An arginine stood out on this face of the HopJ type III effector protein, a bacterial target, offering a positive charge beside a stretch of small and hydrophobic helical residues. The binder was a nanobody, and both chains are numbered sequentially. All structures and binding effects were computed, and none was checked by experiment.

Target sequence: MAQSLLAQLKDGSAKFADVLAFIEARYQHTPTAFQNGTQLNAATENQGSAKVFSFAKIEGLNAENTLSLFAEHYASVLATPEATDHQNIRQFMQNGWDGIKFEGDALTAR

Starting nanobody: QVQLVESGGGLVQVGGSLRLSCVVSGSISNILGTGWYRQAPGKRREMVADILGSGLIFYAGSVKGRFTISRDNAKKTSYLQMNNVKPEDTGVYYCRLFSREEYWGQGTQVTVSS

Here is the predicted structure of the unmutated complex.
């Protein structure tokens, strides 16, 4: 299932909003705090990233495929290596899965 | 109140075709997607096809190339065209509408005879 989404991201058909809609169609989201390298995310913050990382972990995606789920935002980060925006993407590029720690389950199957 | 009503189920021979319809009544805002799911006896309900709000379409691997999902937003209707059906396609087919909440139809039986 994730492979079809990844293919549509690779060919440019899917955008970040489509990734979120795809996840929300399949999972119930519970706002959840998580740490990503040096980025600390409260349950009220960055829940799009919470959904992506939780979905990617459930699907067993490697770091590169996980980053591709950020779609146009990942492309923006790659184009601006000296910028400080999108810290959840930049931290995951640096630390991968080792930097991720959730305080609970952000996604549960529907 | 929102209601989803499936129609078009029935008996179909292996290799045949069948078209399912799902009519939505009531008012829903912020639709994230619509889709078709199925459940065979003794198995979990599985996704067959989805259309996201953007129009992106996803199929289960077992039906890709044989089934086509579509929608007519003006008629508040989604369709599942089932071609070249196989015995393993037998089950109860449910339409699903997803917004902030999710809505299910009551289901329509499809039986593929060998």
């Amino acid at each position: 299932m994730a492979q079809s989404l990844l293919a549509q991201l690779k060919d440019g058909s899917a955008k970040f909003a489509d990734v979120l809609a795809f996840i929300e169609a399949r999972y119930q989201h519970t706002p959840t705090a998580f740490q990503n390298g040096t980025q600390l995310n409260a349950a009220t913050e960055n829940q799009g990233s919470a959904k992506v990382f939780s979905f990617a972990k459930i699907e067993g995606l490697n770091a590169e495929n996980t980053l591709s789920l950020f779609a146009e935002h990942y492309a923006s980060v790659l184009a601006t290596p000296e910028a400080t925006d999108h810290q959840n993407i930049r931290q995951f590029m640096q630390n991968g899965w080792d930097g991720i720690k959730f305080e609970g389950d952000a996604l549960t199957a529907r | 109140q929102v209601q989803l009503v499936e129609s078009g189920g029935g008996l179909v021979q292996v290799g045949g075709s069948l078209r399912l319809s799902c009519v939505v009544s009531g008012s829903i805002s912020n639709i994230l997607g619509t889709g078709w799911y199925r459940q065979a006896p003794g198995k979990r309900r599985e996704m067959v096809a989805d259309i996201l709000g953007s129009g992106l379409i996803f199929y289960a691997g077992s039906v890709k190339g044989r089934f086509t999902i579509s929608r007519d937003n003006a008629k508040k209707t989604s369709y599942l065209q089932m071609n070249n059906v196989k015995p393993e396609d037998t089950g109860v087919y449910y339409c699903r509408l997803f917004s902030r909440e999710e809505y299910w139809g009551q289901g329509t039986q499809v039986t593929v005879s060998s």

In the starting model, the target's Arg26 formed a salt bridge with the nanobody's Asp50. The rest of CDR2 reached the target around Gln8, Asp18 and Phe22, while CDR3 lay near Ala25 and Arg110. Each variant was compared with its parent, the best design up to then. All mutations were in the nanobody.

## Variant 1

Per the model, L52Y, L56D, Y59E and F98W probably impaired recognition severely. No reliable pose emerged. In CDR2, Leu52 and Leu56 had both rested against the target's Asp18, so an aspartate at 56 may have introduced repulsion, although any of the mutations could have contributed.

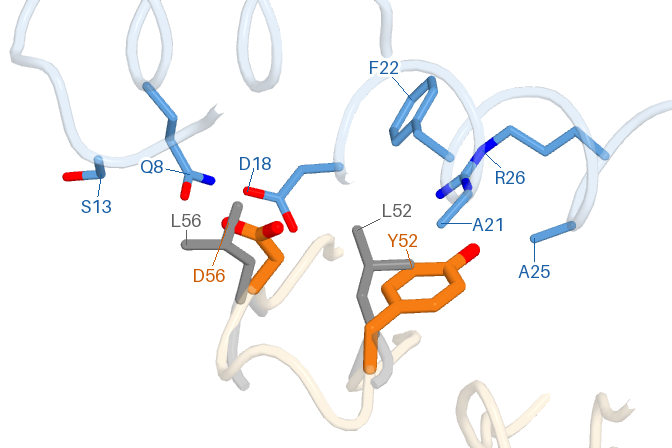
L56D and L52Y overlaid on the parent's pose near Asp18 and Ala21, with old side chains gray, new ones orange and target residues blue. Throughout, dashed lines are the polar contacts of just the one model drawn; some don't hold up in repeat predictions, and the text doesn't count them.

## Variant 2

The predicted effect of L32K, D50E, L56D and I57N on binding was strongly detrimental. The complex could not be placed with confidence. Glutamate kept the charge of Asp50, but its extra length may have misaligned the bridge to the target's Arg26, and Asp56 was again suspect.

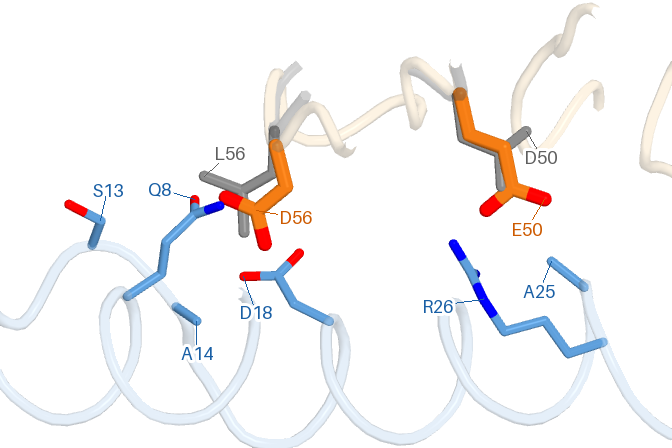
L56D and D50E overlaid on the parent's pose near the target's Asp18 and Arg26.

## Variant 3

My guess from the model was that I57K and F98L strengthened binding. Lys57 kept the hydrogen bond to the target's Gln8, which used the nanobody's backbone. In CDR3, Leu98 still touched the target's Ala25 and Arg110 but no longer Glu24. Packing of Leu32 against Glu24 and of Arg96 against Ala25 also faded, so the contacts did not explain the gain. Both mutations were carried forward.

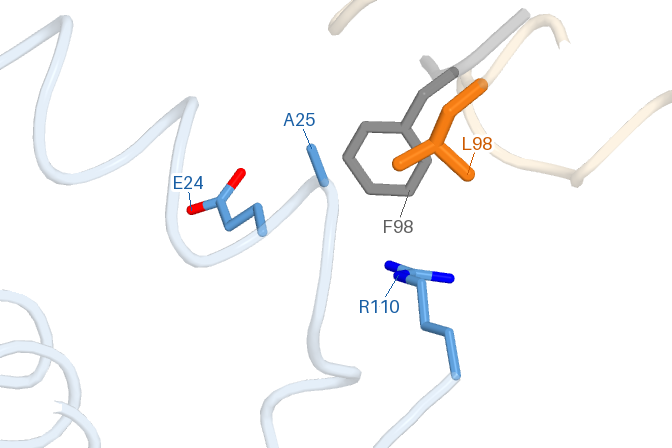
F98L beside the target's Glu24, Ala25 and Arg110.

## Variant 4

The variant with L56T and K57Y was predicted to be far less able to bind. Its pose was uncertain. Leu56 had covered the target's Ser13, Ala14 and Asp18, a surface that the shorter, more polar threonine perhaps could not span.

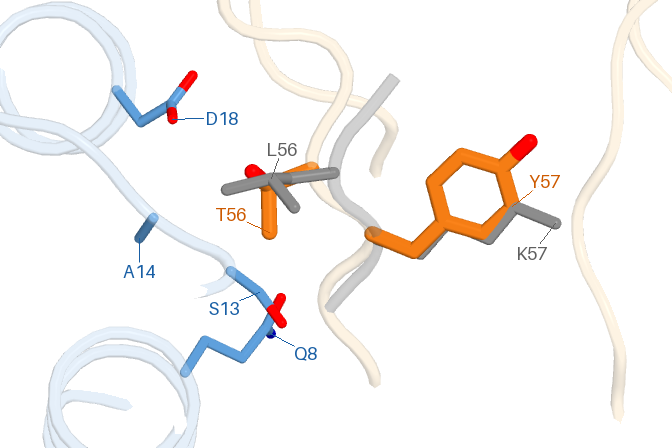
L56T and K57Y overlaid on the parent's pose near the target's Gln8, Ser13, Ala14 and Asp18.

## Variant 5

Per the model, S54N and L98Y probably damaged recognition badly. No dependable arrangement was found. Ser54 had hydrogen-bonded to the target's Asp18, and Leu98 had lain against Ala25 and Arg110. Both replacements were larger, and this variant could not distinguish their effects.

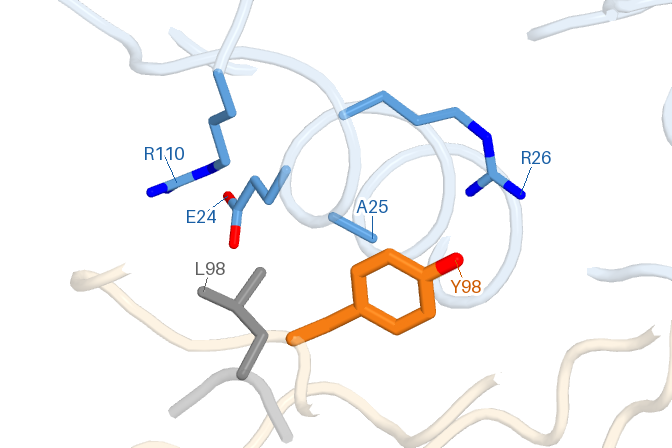
L98Y near the target's Glu24, Ala25 and Arg110.

## Variant 6

The computed effect of F58Q and Y59W was very unfavorable, leaving the binding geometry unresolved. Phe58 had nestled among the target's Ser4, Leu5, Gln8 and Phe22, whereas Tyr59 only grazed Met1. Putting a polar amide into that partly hydrophobic patch seemed the likelier cause.

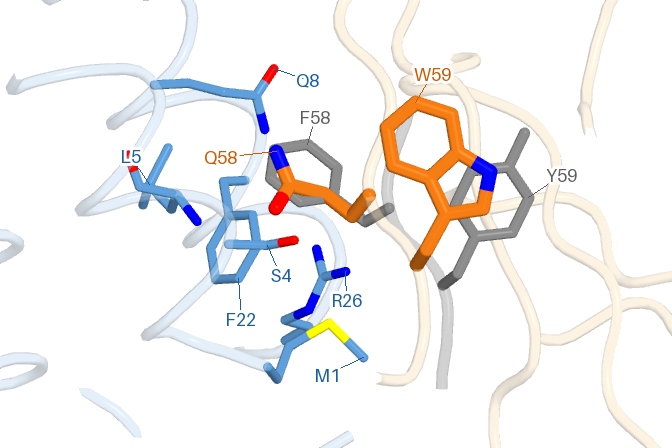
F58Q and Y59W near the target's Met1, Leu5, Gln8 and Phe22.

## Variant 7

My guess from the prediction was that L56Y and L98Y greatly weakened binding. The nanobody found no convincing position. A bulky ring may have crowded the target's Ser13 and Ala14 at position 56, or its Ala25 at position 98.

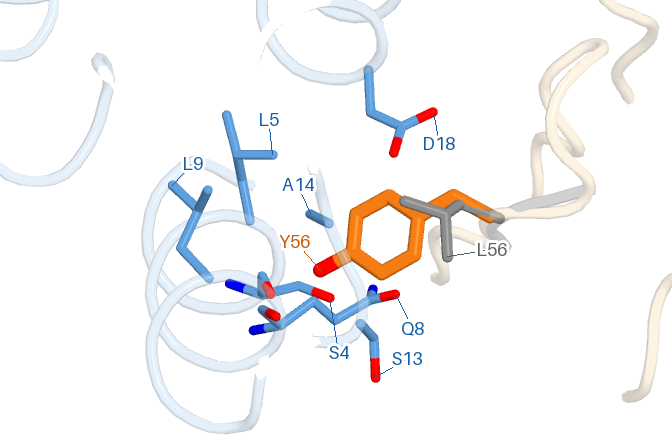
L56Y overlaid on the parent's pose near the target's Ser13, Ala14 and Asp18.

## Variant 8

The F58I and R96K variant was expected to be less able to bind. Ile58 reached only Phe22 of the target patch that the ring had covered. Lys96 lost the arginine's hydrogen bond to the backbone of the target's Ala25, and Leu52 slipped off Ala21 and Phe22. New contacts elsewhere, including a backbone hydrogen bond between the nanobody's Arg100 and the target's Arg110, apparently did not compensate.

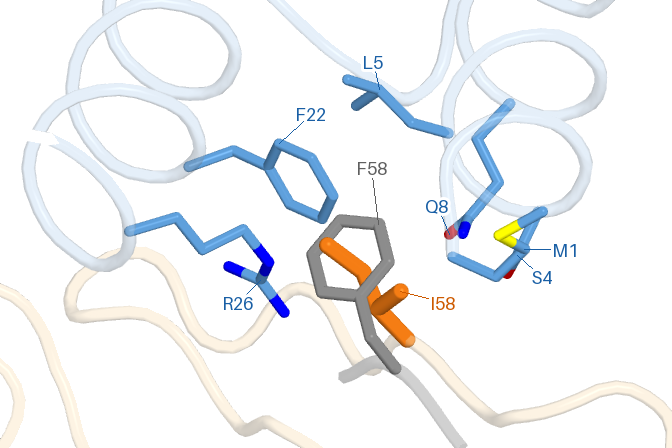
F58I beside the target's Ser4, Leu5, Gln8 and Phe22.

## Variant 9

Per the model, L52E and K57H probably impaired recognition severely. No trustworthy complex resulted. The parent's Leu52 sat against the target's Asp18, Ala21 and Phe22, where glutamate would plausibly bury a charge next to another acid.

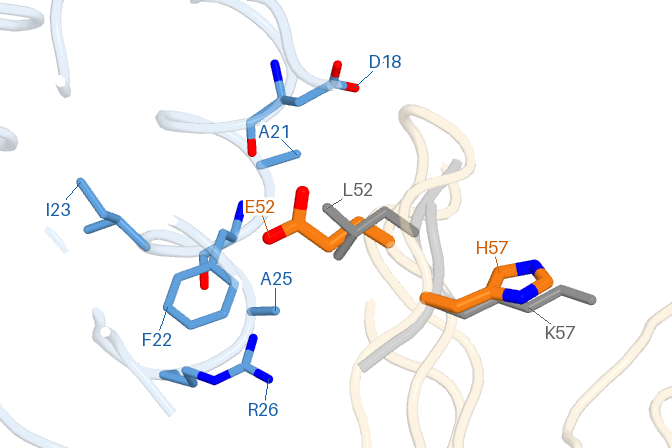
L52E and K57H overlaid on the parent's pose near the target's Asp18, Ala21 and Phe22.

## Variant 10

The modeled effect of D50G and L56R was strongly detrimental, and the pose was unreliable. Glycine removed the partner of the target's Arg26. Arginine at 56 might in principle have paired with the target's Asp18, but it also replaced compact hydrophobic packing with a long, charged chain.

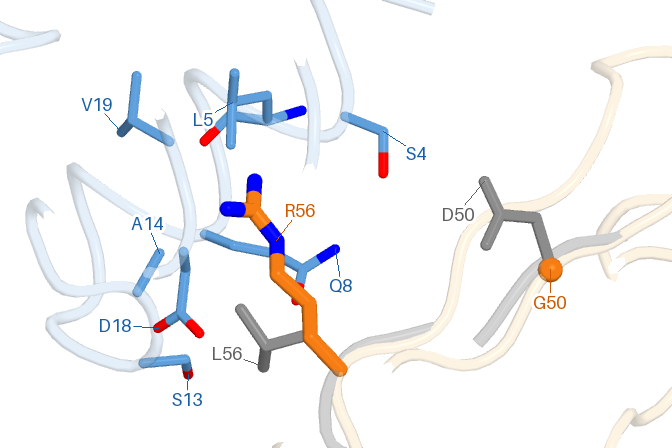
L56R and D50G overlaid on the parent's pose near the target's Ser13, Ala14 and Asp18.

## Variant 11

My guess from the model was that I31V, S54T, L56V and K57A weakened binding sharply. No pose was well supported. Ile31 had made no lasting contact, and position 57 bonded through its backbone. Suspicion therefore fell on Thr54 and Val56, whose branching near the backbone may have fitted poorly around the target's Asp18.

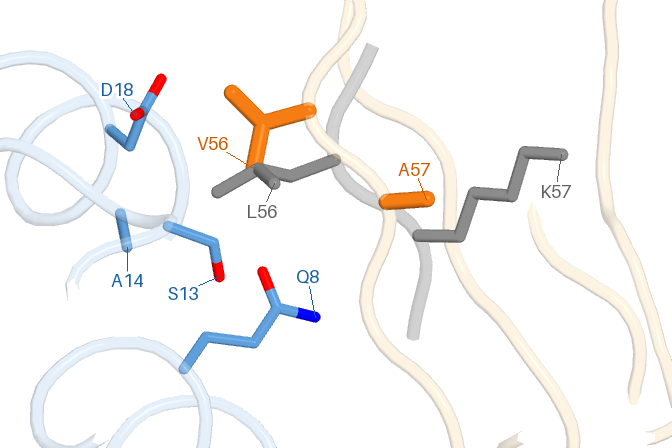
L56V and K57A near the target's Gln8, Ser13, Ala14 and Asp18.

## Variant 12

The variant carrying L32I and D50N was predicted to bind far less well. Its placement remained doubtful. Leu32 in CDR1 had only brushed the target's Glu24. Asparagine preserved the shape of Asp50 without its charge, so losing the salt bridge to Arg26 was a plausible explanation.

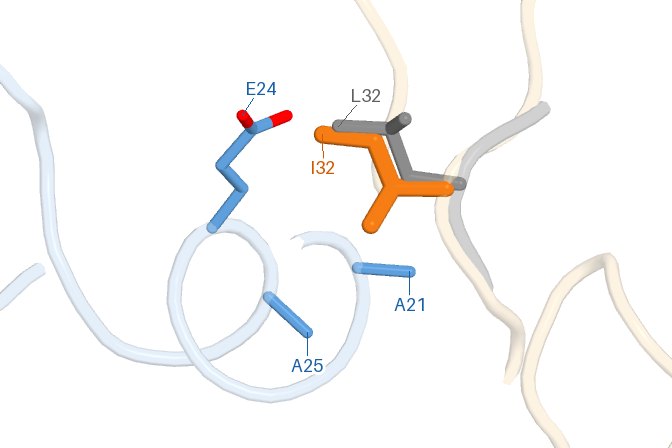
L32I overlaid on the parent's pose near the target's Ala21, Glu24 and Ala25.

## Variant 13

Per the model, L32I and L98Y probably left recognition about intact. Ile32 settled against the target's Ala21, and Tyr98 kept Ala25 while losing Arg110. Neither mutation was retained, but their tolerance here pointed to S54N, L56Y and D50N as the likelier liabilities in variants 5, 7 and 12.

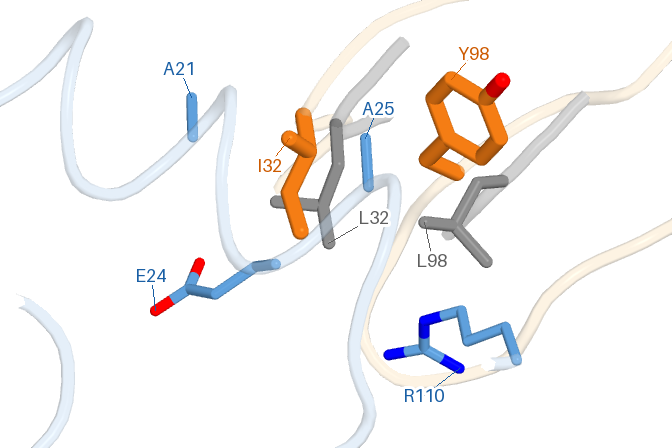
L98Y and L32I near the target's Ala21, Glu24, Ala25 and Arg110.

## Variant 14

The predicted effect of L52I, L56I, K57M and Y59F was detrimental. Ile52 lost the target's Asp18, Ile56 lost Ser13, and Phe58 drew away from Gln8, although Ser54 gained a backbone hydrogen bond to Asp18. Met57 kept its bond to Gln8. Since leucine and isoleucine are isomers, the result suggested that shape mattered here as well as hydrophobicity.

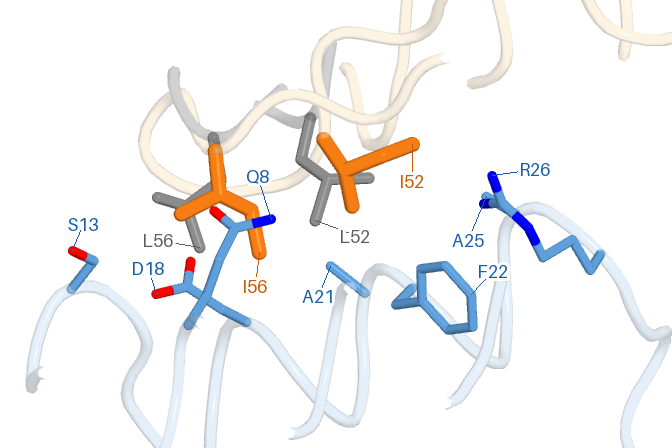
L56I and L52I near the target's Ser13, Asp18, Ala21 and Phe22.

## Variant 15

My guess from the calculation was that D50L and F58Y greatly weakened binding. The model gave no credible complex. Leucine could not pair with the target's Arg26, and tyrosine may have pushed a hydroxyl toward Leu5 and Phe22. Their separate costs remained unknown.

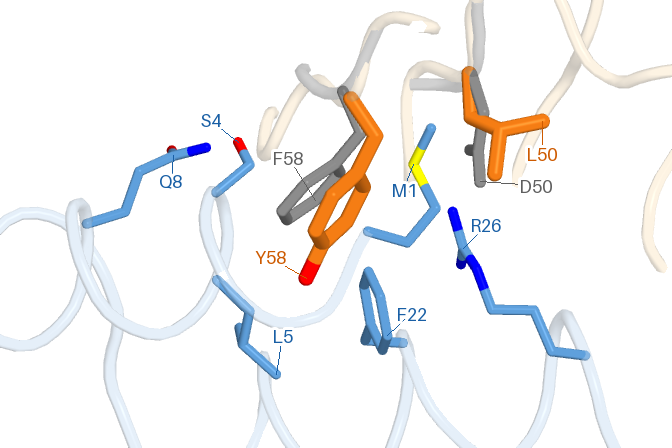
F58Y and D50L overlaid on the parent's pose near the target's Leu5, Phe22 and Arg26.

## Variant 16

The G33V and E101T variant was expected to be better able to bind. In CDR1, Val33 touched the target's Ala25, which glycine had not, while Leu98 left Ala25 and Leu52 left Phe22. Position 101 in CDR3 had no persistent contact before or after. The new nonpolar packing may have helped, but its effect was not isolated. Both mutations entered the parent.

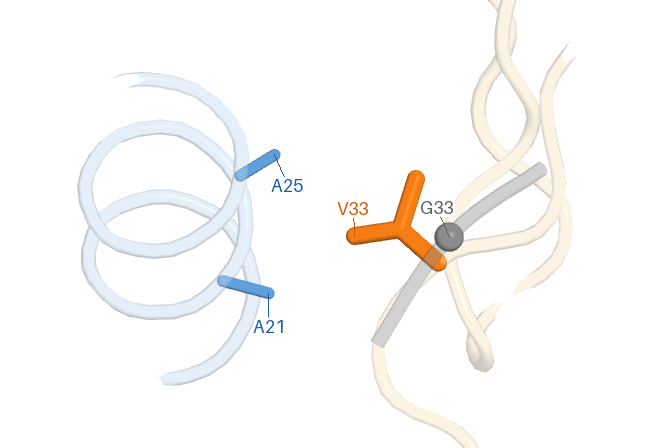
G33V beside the target's Ala21 and Ala25.

## Variant 17

Per the model, I31T and T34I probably left recognition essentially unchanged. Neither CDR1 position engaged the target steadily with either side chain, which fitted the neutral result. The parent stayed as it was.

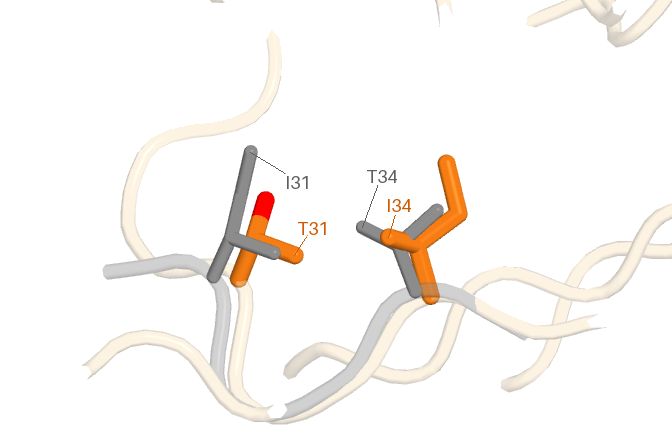
I31T and T34I, with no target residue close enough to be drawn.

## Variant 18

The computed effect of I31T, L32Y, T34I and R100G was favorable. None of the new residues held a steady target contact. Leu98 regained the target's Ala25 as Val33 left it, and framework Met47 lost Met1. Because I31T and T34I together had been neutral, L32Y or R100G probably contributed, perhaps by altering loop conformation, though the contacts offered no clear reason. All four were kept.

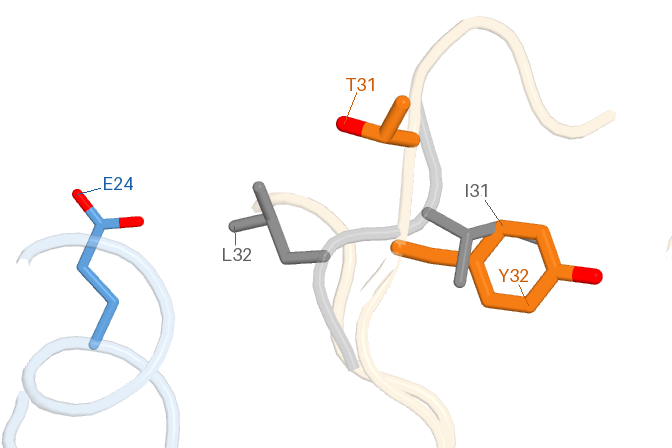
L32Y and I31T, with the target's Glu24.

## The final design

Variant 18 was the best overall, with a confidently modeled interface and predicted binding far better than the start. It carried I31T, L32Y, G33V, T34I, I57K, F98L, R100G and E101T.

Final nanobody: QVQLVESGGGLVQVGGSLRLSCVVSGSISNTYVIGWYRQAPGKRREMVADILGSGLKFYAGSVKGRFTISRDNAKKTSYLQMNNVKPEDTGVYYCRLLSGTEYWGQGTQVTVSS

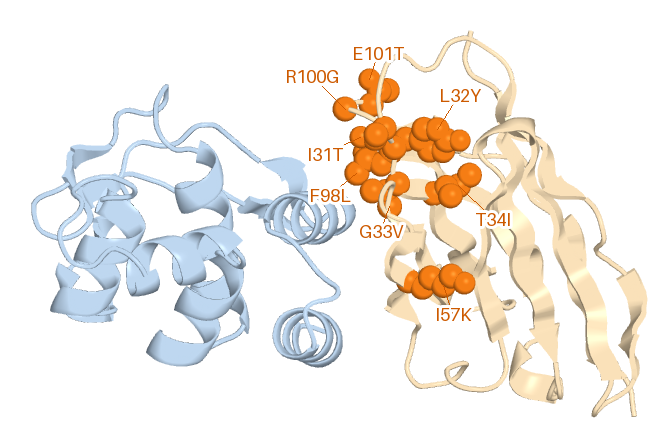
The final complex, with the target pale blue, the nanobody pale orange and side chains that differ from the start as orange spheres.

The predictions favored preserving the CDR2 core. That meant a short acid, Asp50, facing the target's Arg26 and a small hydrogen-bond donor, Ser54, facing Asp18. It also meant Leu52 against Asp18 and Ala21, Leu56 across Ser13, Ala14 and Asp18, and the Phe58 ring among Ser4, Leu5, Gln8 and Phe22. Position 57 bonded to Gln8 through its backbone and accommodated lysine. In CDR3, the favored design kept Arg96 bonded to the backbone of Ala25, despite the nearby positive charge of Arg110, and set Leu98 against both of those target residues.

Every variant that altered position 50, 52, 54, 56 or 58 was predicted to bind less well, although always with other mutations present. The models thus argued against removing or moving the charge at 50, enlarging 54, or changing the shape or polarity of 52, 56 and 58, and favored exploring the periphery in CDR1 and CDR3.